The starting design was a 65-residue helical minibinder set against a MOSC domain-containing protein from Campylobacterota. All structures and binding effects described here were predicted, and none was measured.

Target sequence: MKMMSLHAIIIGEKAKEPLRYVESAQAVKGKGLEGDRYFYGQGTFNKPQLSQDVREISILPFESLAACNSRLESHLDFLDLRRNLIIKNFDASLLEEKIFSIGTTKFRIVRTCPPCRYLSRLLDEDMMKGLKHIGGYRALIVQSGMISVGDEISY

Starting binder: MTLLERLIALFGAKRERQIRQMERYARARNINLESMSPEQLVAAYIQFLRAKREAKLRGEKLPGE

This is the structural model for those sequences.
Amino acid sequence: MKMMSLHAIIIGEKAKEPLRYVESAQAVKGKGLEGDRYFYGQGTFNKPQLSQDVREISILPFESLAACNSRLESHLDFLDLRRNLIIKNFDASLLEEKIFSIGTTKFRIVRTCPPCRYLSRLLDEDMMKGLKHIGGYRALIVQSGMISVGDEISY
Amino acid sequence: MTLLERLIALFGAKRERQIRQMERYARARNINLESMSPEQLVAAYIQFLRAKREAKLRGEKLPGE
């Protein structure tokens, strides 16, 4: 079986700005990825002080982009999908109910990351169809640390 | 083949609205789509989609709107 590995890290400094790739990131329990639009507390969210201001990290399987583009006959890239972590050979069934490591950071999967109507409107594509069952997952940072492109996932 | 027919062949009839938006965008930017190869048209479409998404994120109008 091929190893799961971190293909890309994607963040955005402001909620209304394009996202960008980075080669590494500090991941902080309860806050998310440093430099990402959700990291900097109350002033960076539409609804400050929400206890559900959760710093969940979104994960997309690397293979989902090509599948989505095939389903839609579209030309999207990873930045369009607005997920934080792109993981090659991702298999959630291997990580279910486990703590897994990327670099020095530990995570736990908490739920699927459903495609949403906002993303469909933003991209002017039927993302509900394009990402059905392949839209990825959300995870919590359970131990702070660093992540870097190329890191293998261990569990 | 007309430009519209070429674009429909590349991107699909279901995207006629987006195709017509791209044509307006190109006209506003003085970009000559009719002279482009199929590969250049795909690249131009991708660039248009990116510009459109950025405009939506900022709440701004796209050229040609």

Helix 3 supplied most of the interface, running from the target's H75 past the acidic D77, D80 and D124 to L122 and the loop bearing E17 and P18. The binder's F11, in helix 1, also leaned on H75. In the following loop, K14 and R15 hydrogen-bonded to the target backbone, while R17 and Q18 in helix 2 met the target's D124. This design was the first template.

## Round 1: K14L

K14L was computed to be strongly unfavorable. The loop lysine had hydrogen-bonded to the backbone of target L72, which a leucine side chain cannot do. That may explain the loss, although the variant could not be placed reliably.

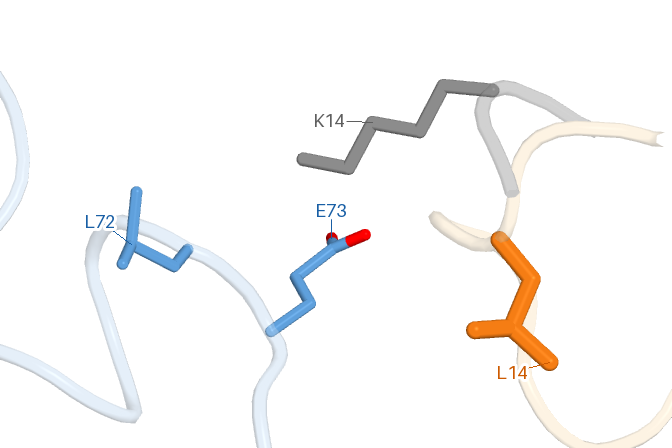
K14L overlaid on the template's pose near target L72 and E73, with the old side chain gray, the new one orange and target residues blue. These views use one predicted model apiece and draw its polar contacts as dashes; the description keeps to bonds found in a majority of the models.

## Round 2: K52H/L57Q

Together, K52H/L57Q were computed to be highly unfavorable. In helix 3, K52 had formed a salt bridge with target D124, and L57 had rested against target L122. No dependable binding mode remained; lost charge, lost hydrophobic contact or both could be responsible.

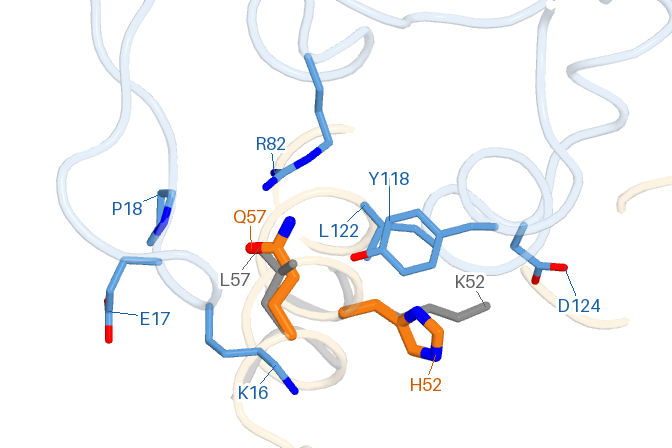
K52H/L57Q superimposed on the template's pose, with target residues including K16, L122 and D124.

## Round 3: L57I

L57I was computed to be neutral. Isoleucine kept the contact with target L122 and also reached target K16, but the extra contact brought no clear advantage, and the template stayed unchanged.

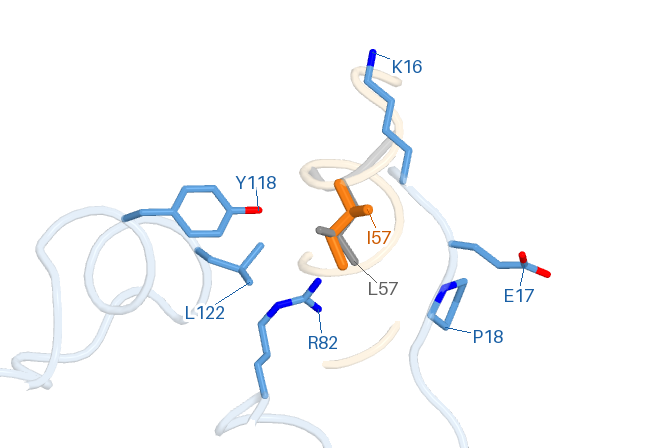
L57I among target K16, E17, P18, R82, Y118 and L122.

## Round 4: A51E

For A51E, the computed effect was negligible. Neither residue at this helix 3 position touched the target consistently. A salt bridge appeared elsewhere, between binder K14 and target E73, but the mutation was not kept.

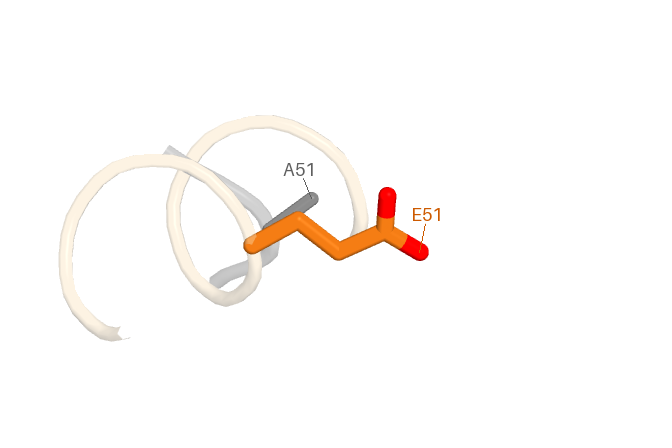
A51E, with no target residue near enough to draw.

## Round 5: V42T/R53H

The helix 3 pair V42T/R53H was computed to be strongly unfavorable. V42 had only grazed target H75, whereas R53 had paired with target D80 and lain against L123. Losing the arginine seems the likelier cause, but neither mutation was tested alone, and the variant's placement was uncertain.

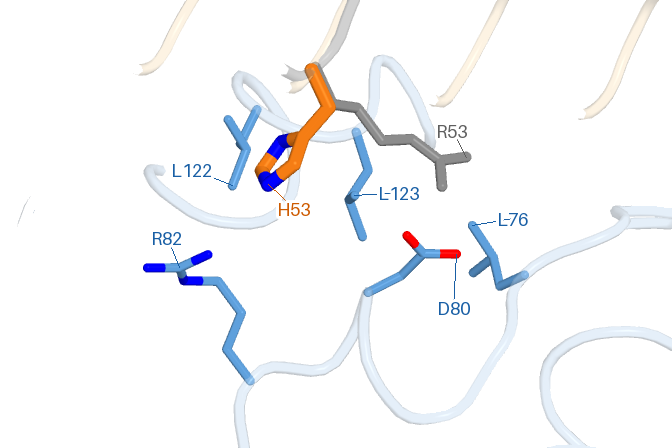
R53H laid onto the template's pose near target D80, R82, L122 and L123.

## Round 6: K14R/K56I

K14R/K56I made little computed difference and was not adopted. Arginine preserved the loop's hydrogen bond to the target L72 backbone. In helix 3, isoleucine gave up lysine's bond to the target R121 backbone but still touched L122.

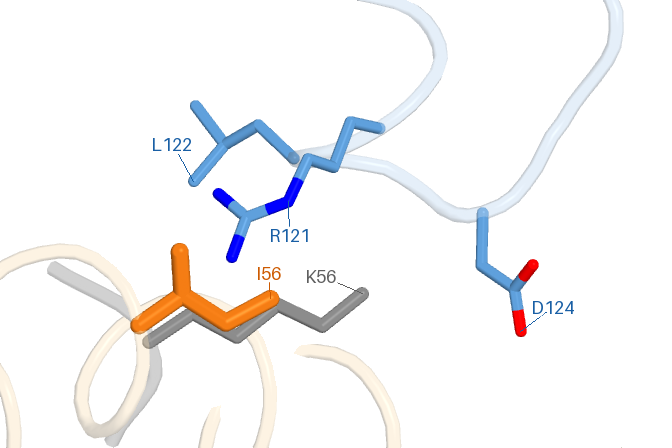
K56I beside target R121, L122 and D124.

## Round 7: K56M

On its own, K56M was computed to be neutral, leaving the template as it was. Methionine lay against target R121 and L122, and this packing perhaps offset the lost hydrogen bond to the R121 backbone.

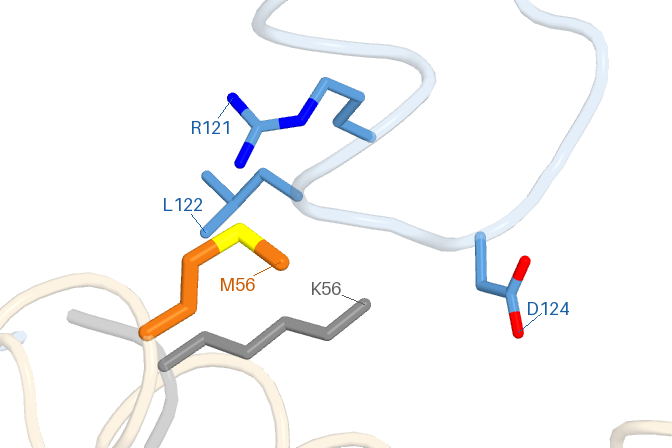
K56M with target R121, L122 and D124.

## Round 8: F11L/R53L

The computed effect of F11L/R53L was very unfavorable. It removed both the aromatic ring beside target H75 and the charge that had paired with target D80. With no trustworthy pose and both changed at once, their contributions could not be separated.

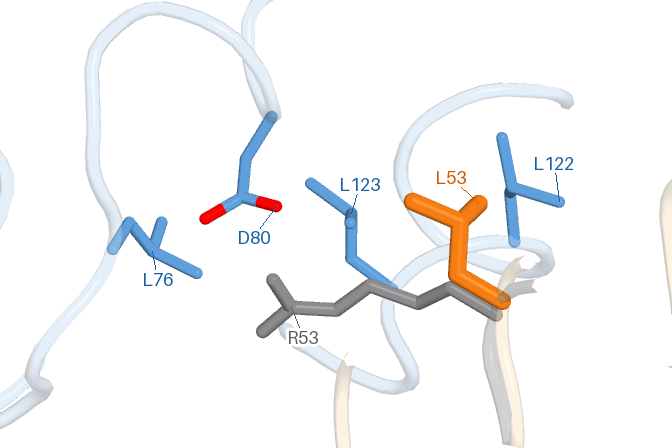
R53L near target L76, D80, L122 and L123.

## Round 9: K52R/L57I

K52R/L57I was computed to be favorable and became the template. R52 retained the salt bridge to target D124, I57 touched target K16 as well as L122, and binder K56 gained a hydrogen bond to the L122 backbone. Since L57I alone had been neutral, the gain probably came from the arginine, by itself or in concert with isoleucine.

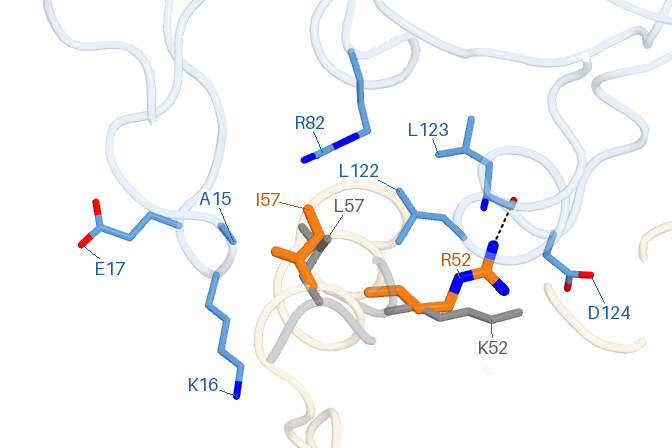
K52R/L57I with target residues including K16, L122, L123 and D124.

## Round 10: F11R

Against the new template, F11R was computed to be strongly unfavorable. The phenylalanine had sat against target H75, and with arginine the binder had no reliable placement. A flexible, charged side chain presumably substituted poorly for the ring.

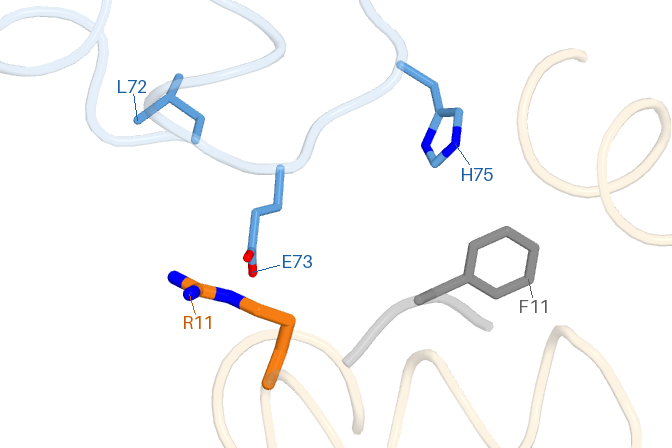
F11R overlaid on the template's pose beside target L72, E73 and H75.

## Round 11: R50Y

R50Y was computed to be markedly unfavorable. From helix 3, R50 had formed a salt bridge with target D77. Tyrosine lacks that positive charge, which may be why no convincing complex emerged.

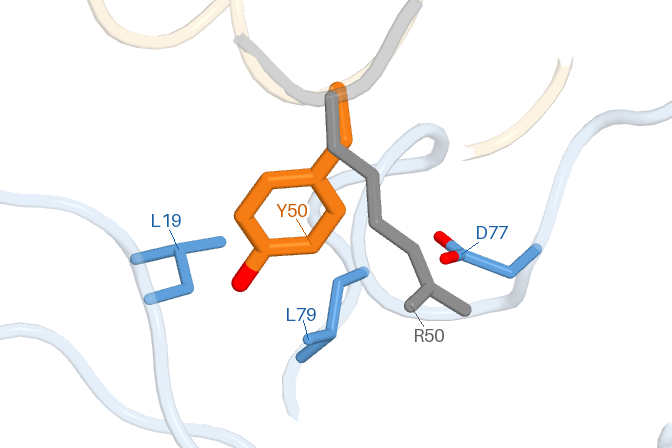
R50Y superimposed on the template's pose near target L19, D77 and L79.

## Round 12: K56L

The K56L mutation was computed to be unfavorable. Leucine still touched target L122 but lost the backbone hydrogen bonds to R121 and L122, even as binder R52 gained one to L122 and binder R58 paired with target E17. Nonpolar replacements had been tolerated in the starting design, so lysine's added bond in this template may have made it costlier to remove.

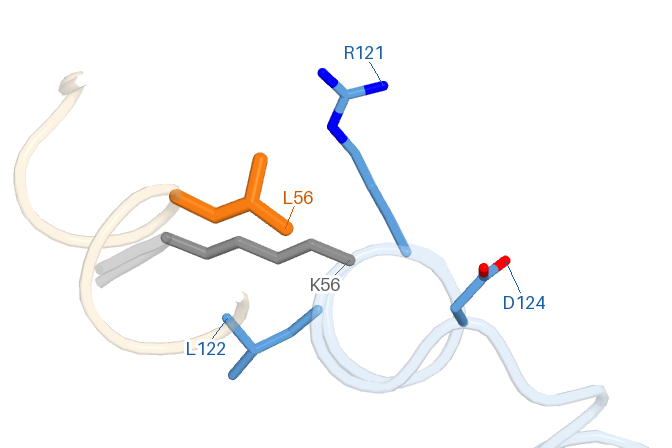
K56L alongside target R121, L122 and D124.

## Round 13: R58D

Reversing a charge with R58D was computed to be highly unfavorable. In this template, R58 in helix 3 had hydrogen-bonded to the backbone of target K16 and rested on P18. The variant's pose was uncertain, but a short, acidic side chain would plausibly lose both interactions and repel target E17.

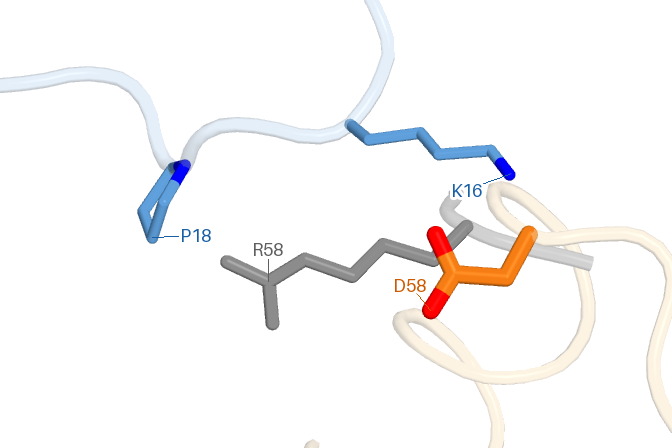
R58D near target K16 and P18.

## Round 14: R29K

R29K left predicted binding essentially unchanged and was not carried forward. Neither side chain at this helix 2 position made lasting contact with the target.

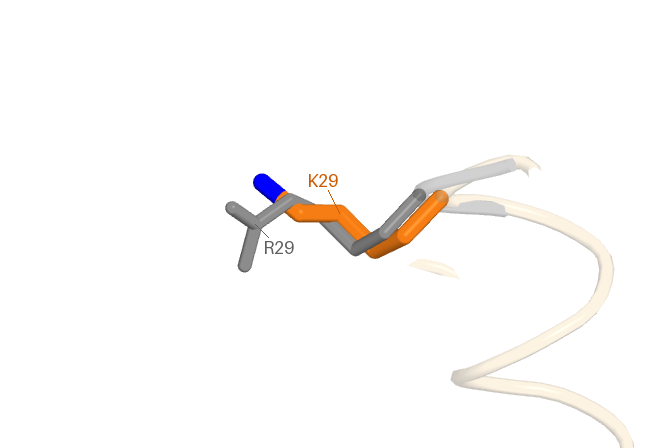
R29K, with no target residue within drawing range.

## Round 15: K56R

K56R was computed to be favorable, and the template took it up. Arginine kept lysine's backbone bonds to target R121 and L122 and its packing against L122, while adding a salt bridge to D124. Its longer reach and broad guanidinium group probably allowed all this at once, outweighing a hydrogen bond lost between binder Q18 and target D124.

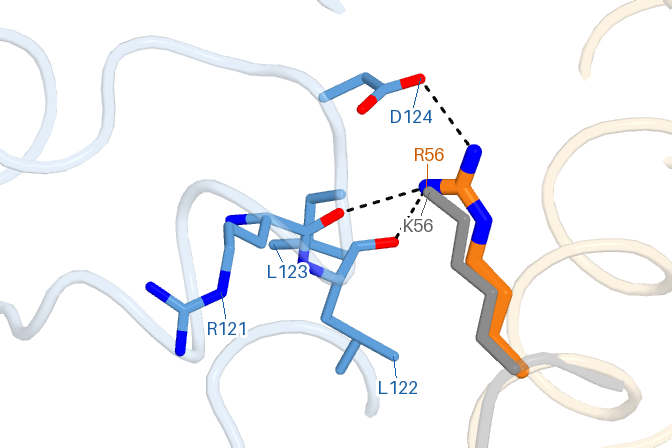
K56R with target R121, L122, L123 and D124.

## Round 16: R15W

For R15W, the computed outcome was strongly unfavorable. The loop arginine had bonded to the backbone of target L72 and E73 and paired with E125. Bulky, uncharged tryptophan was unlikely to reproduce that network, and the binder could no longer be positioned with confidence.

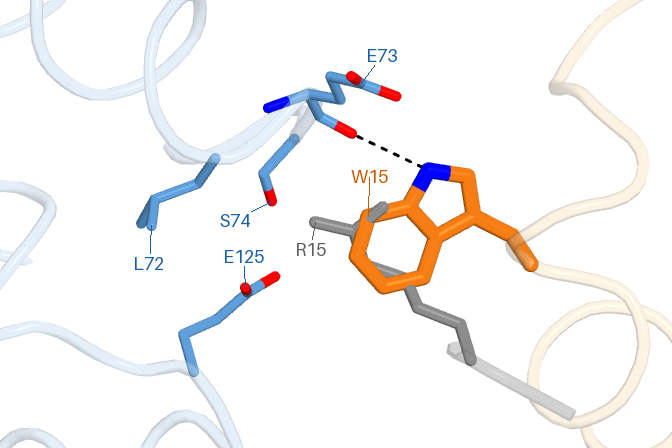
R15W beside target L72, E73, S74 and E125.

## Round 17: E54D

E54D was computed to be favorable and was retained. This helix 3 residue touched target P18 before and after, but now binder I57 reached P18 too. The shorter side chain may have let the helix settle closer to that loop, though its own contacts did not explain the gain.

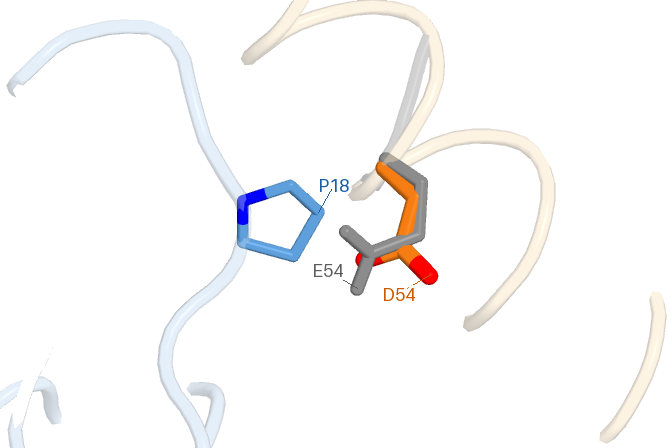
E54D next to target P18.

## The final design and the target's preferences

The best design carried K52R/E54D/K56R/L57I. Its predicted binding was far more favorable than that of the start, and its interface was modelled with confidence.

Final binder: MTLLERLIALFGAKRERQIRQMERYARARNINLESMSPEQLVAAYIQFLRARRDARIRGEKLPGE

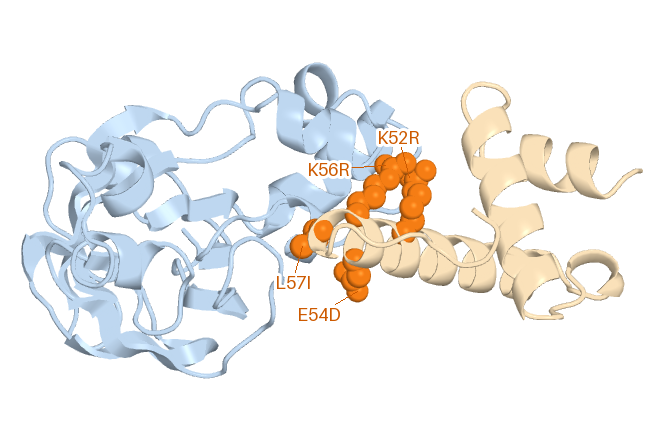
The final complex, with the target pale blue, the binder pale orange and side chains that differ from the start as orange spheres.

The predictions favor a binder that presents long, basic side chains to this target's acidic residues and exposed backbone. In helix 3, that means R50 and R53 facing target D77 and D80, and arginine over lysine at 52 and 56, facing D124 and the backbone from R121 to L123. In the binder's loop, they favor lysine or arginine at 14 and arginine at 15, with Q18 nearby holding the target's D124 backbone.

Around this polar network, they favor phenylalanine at 11 and isoleucine at 46 against target H75, a branched hydrophobic residue at 57 between target L122 and the K16 loop, and aspartate at 54 and arginine at 58 beside target P18. Binder positions 29 and 51 were indifferent to the mutations tried. The predictions argue against leucine at 14 or 56, aromatics in place of R15 or R50, arginine at 11 and an acid at 58. Replacing R53 also looks risky, although it was only ever changed alongside another residue.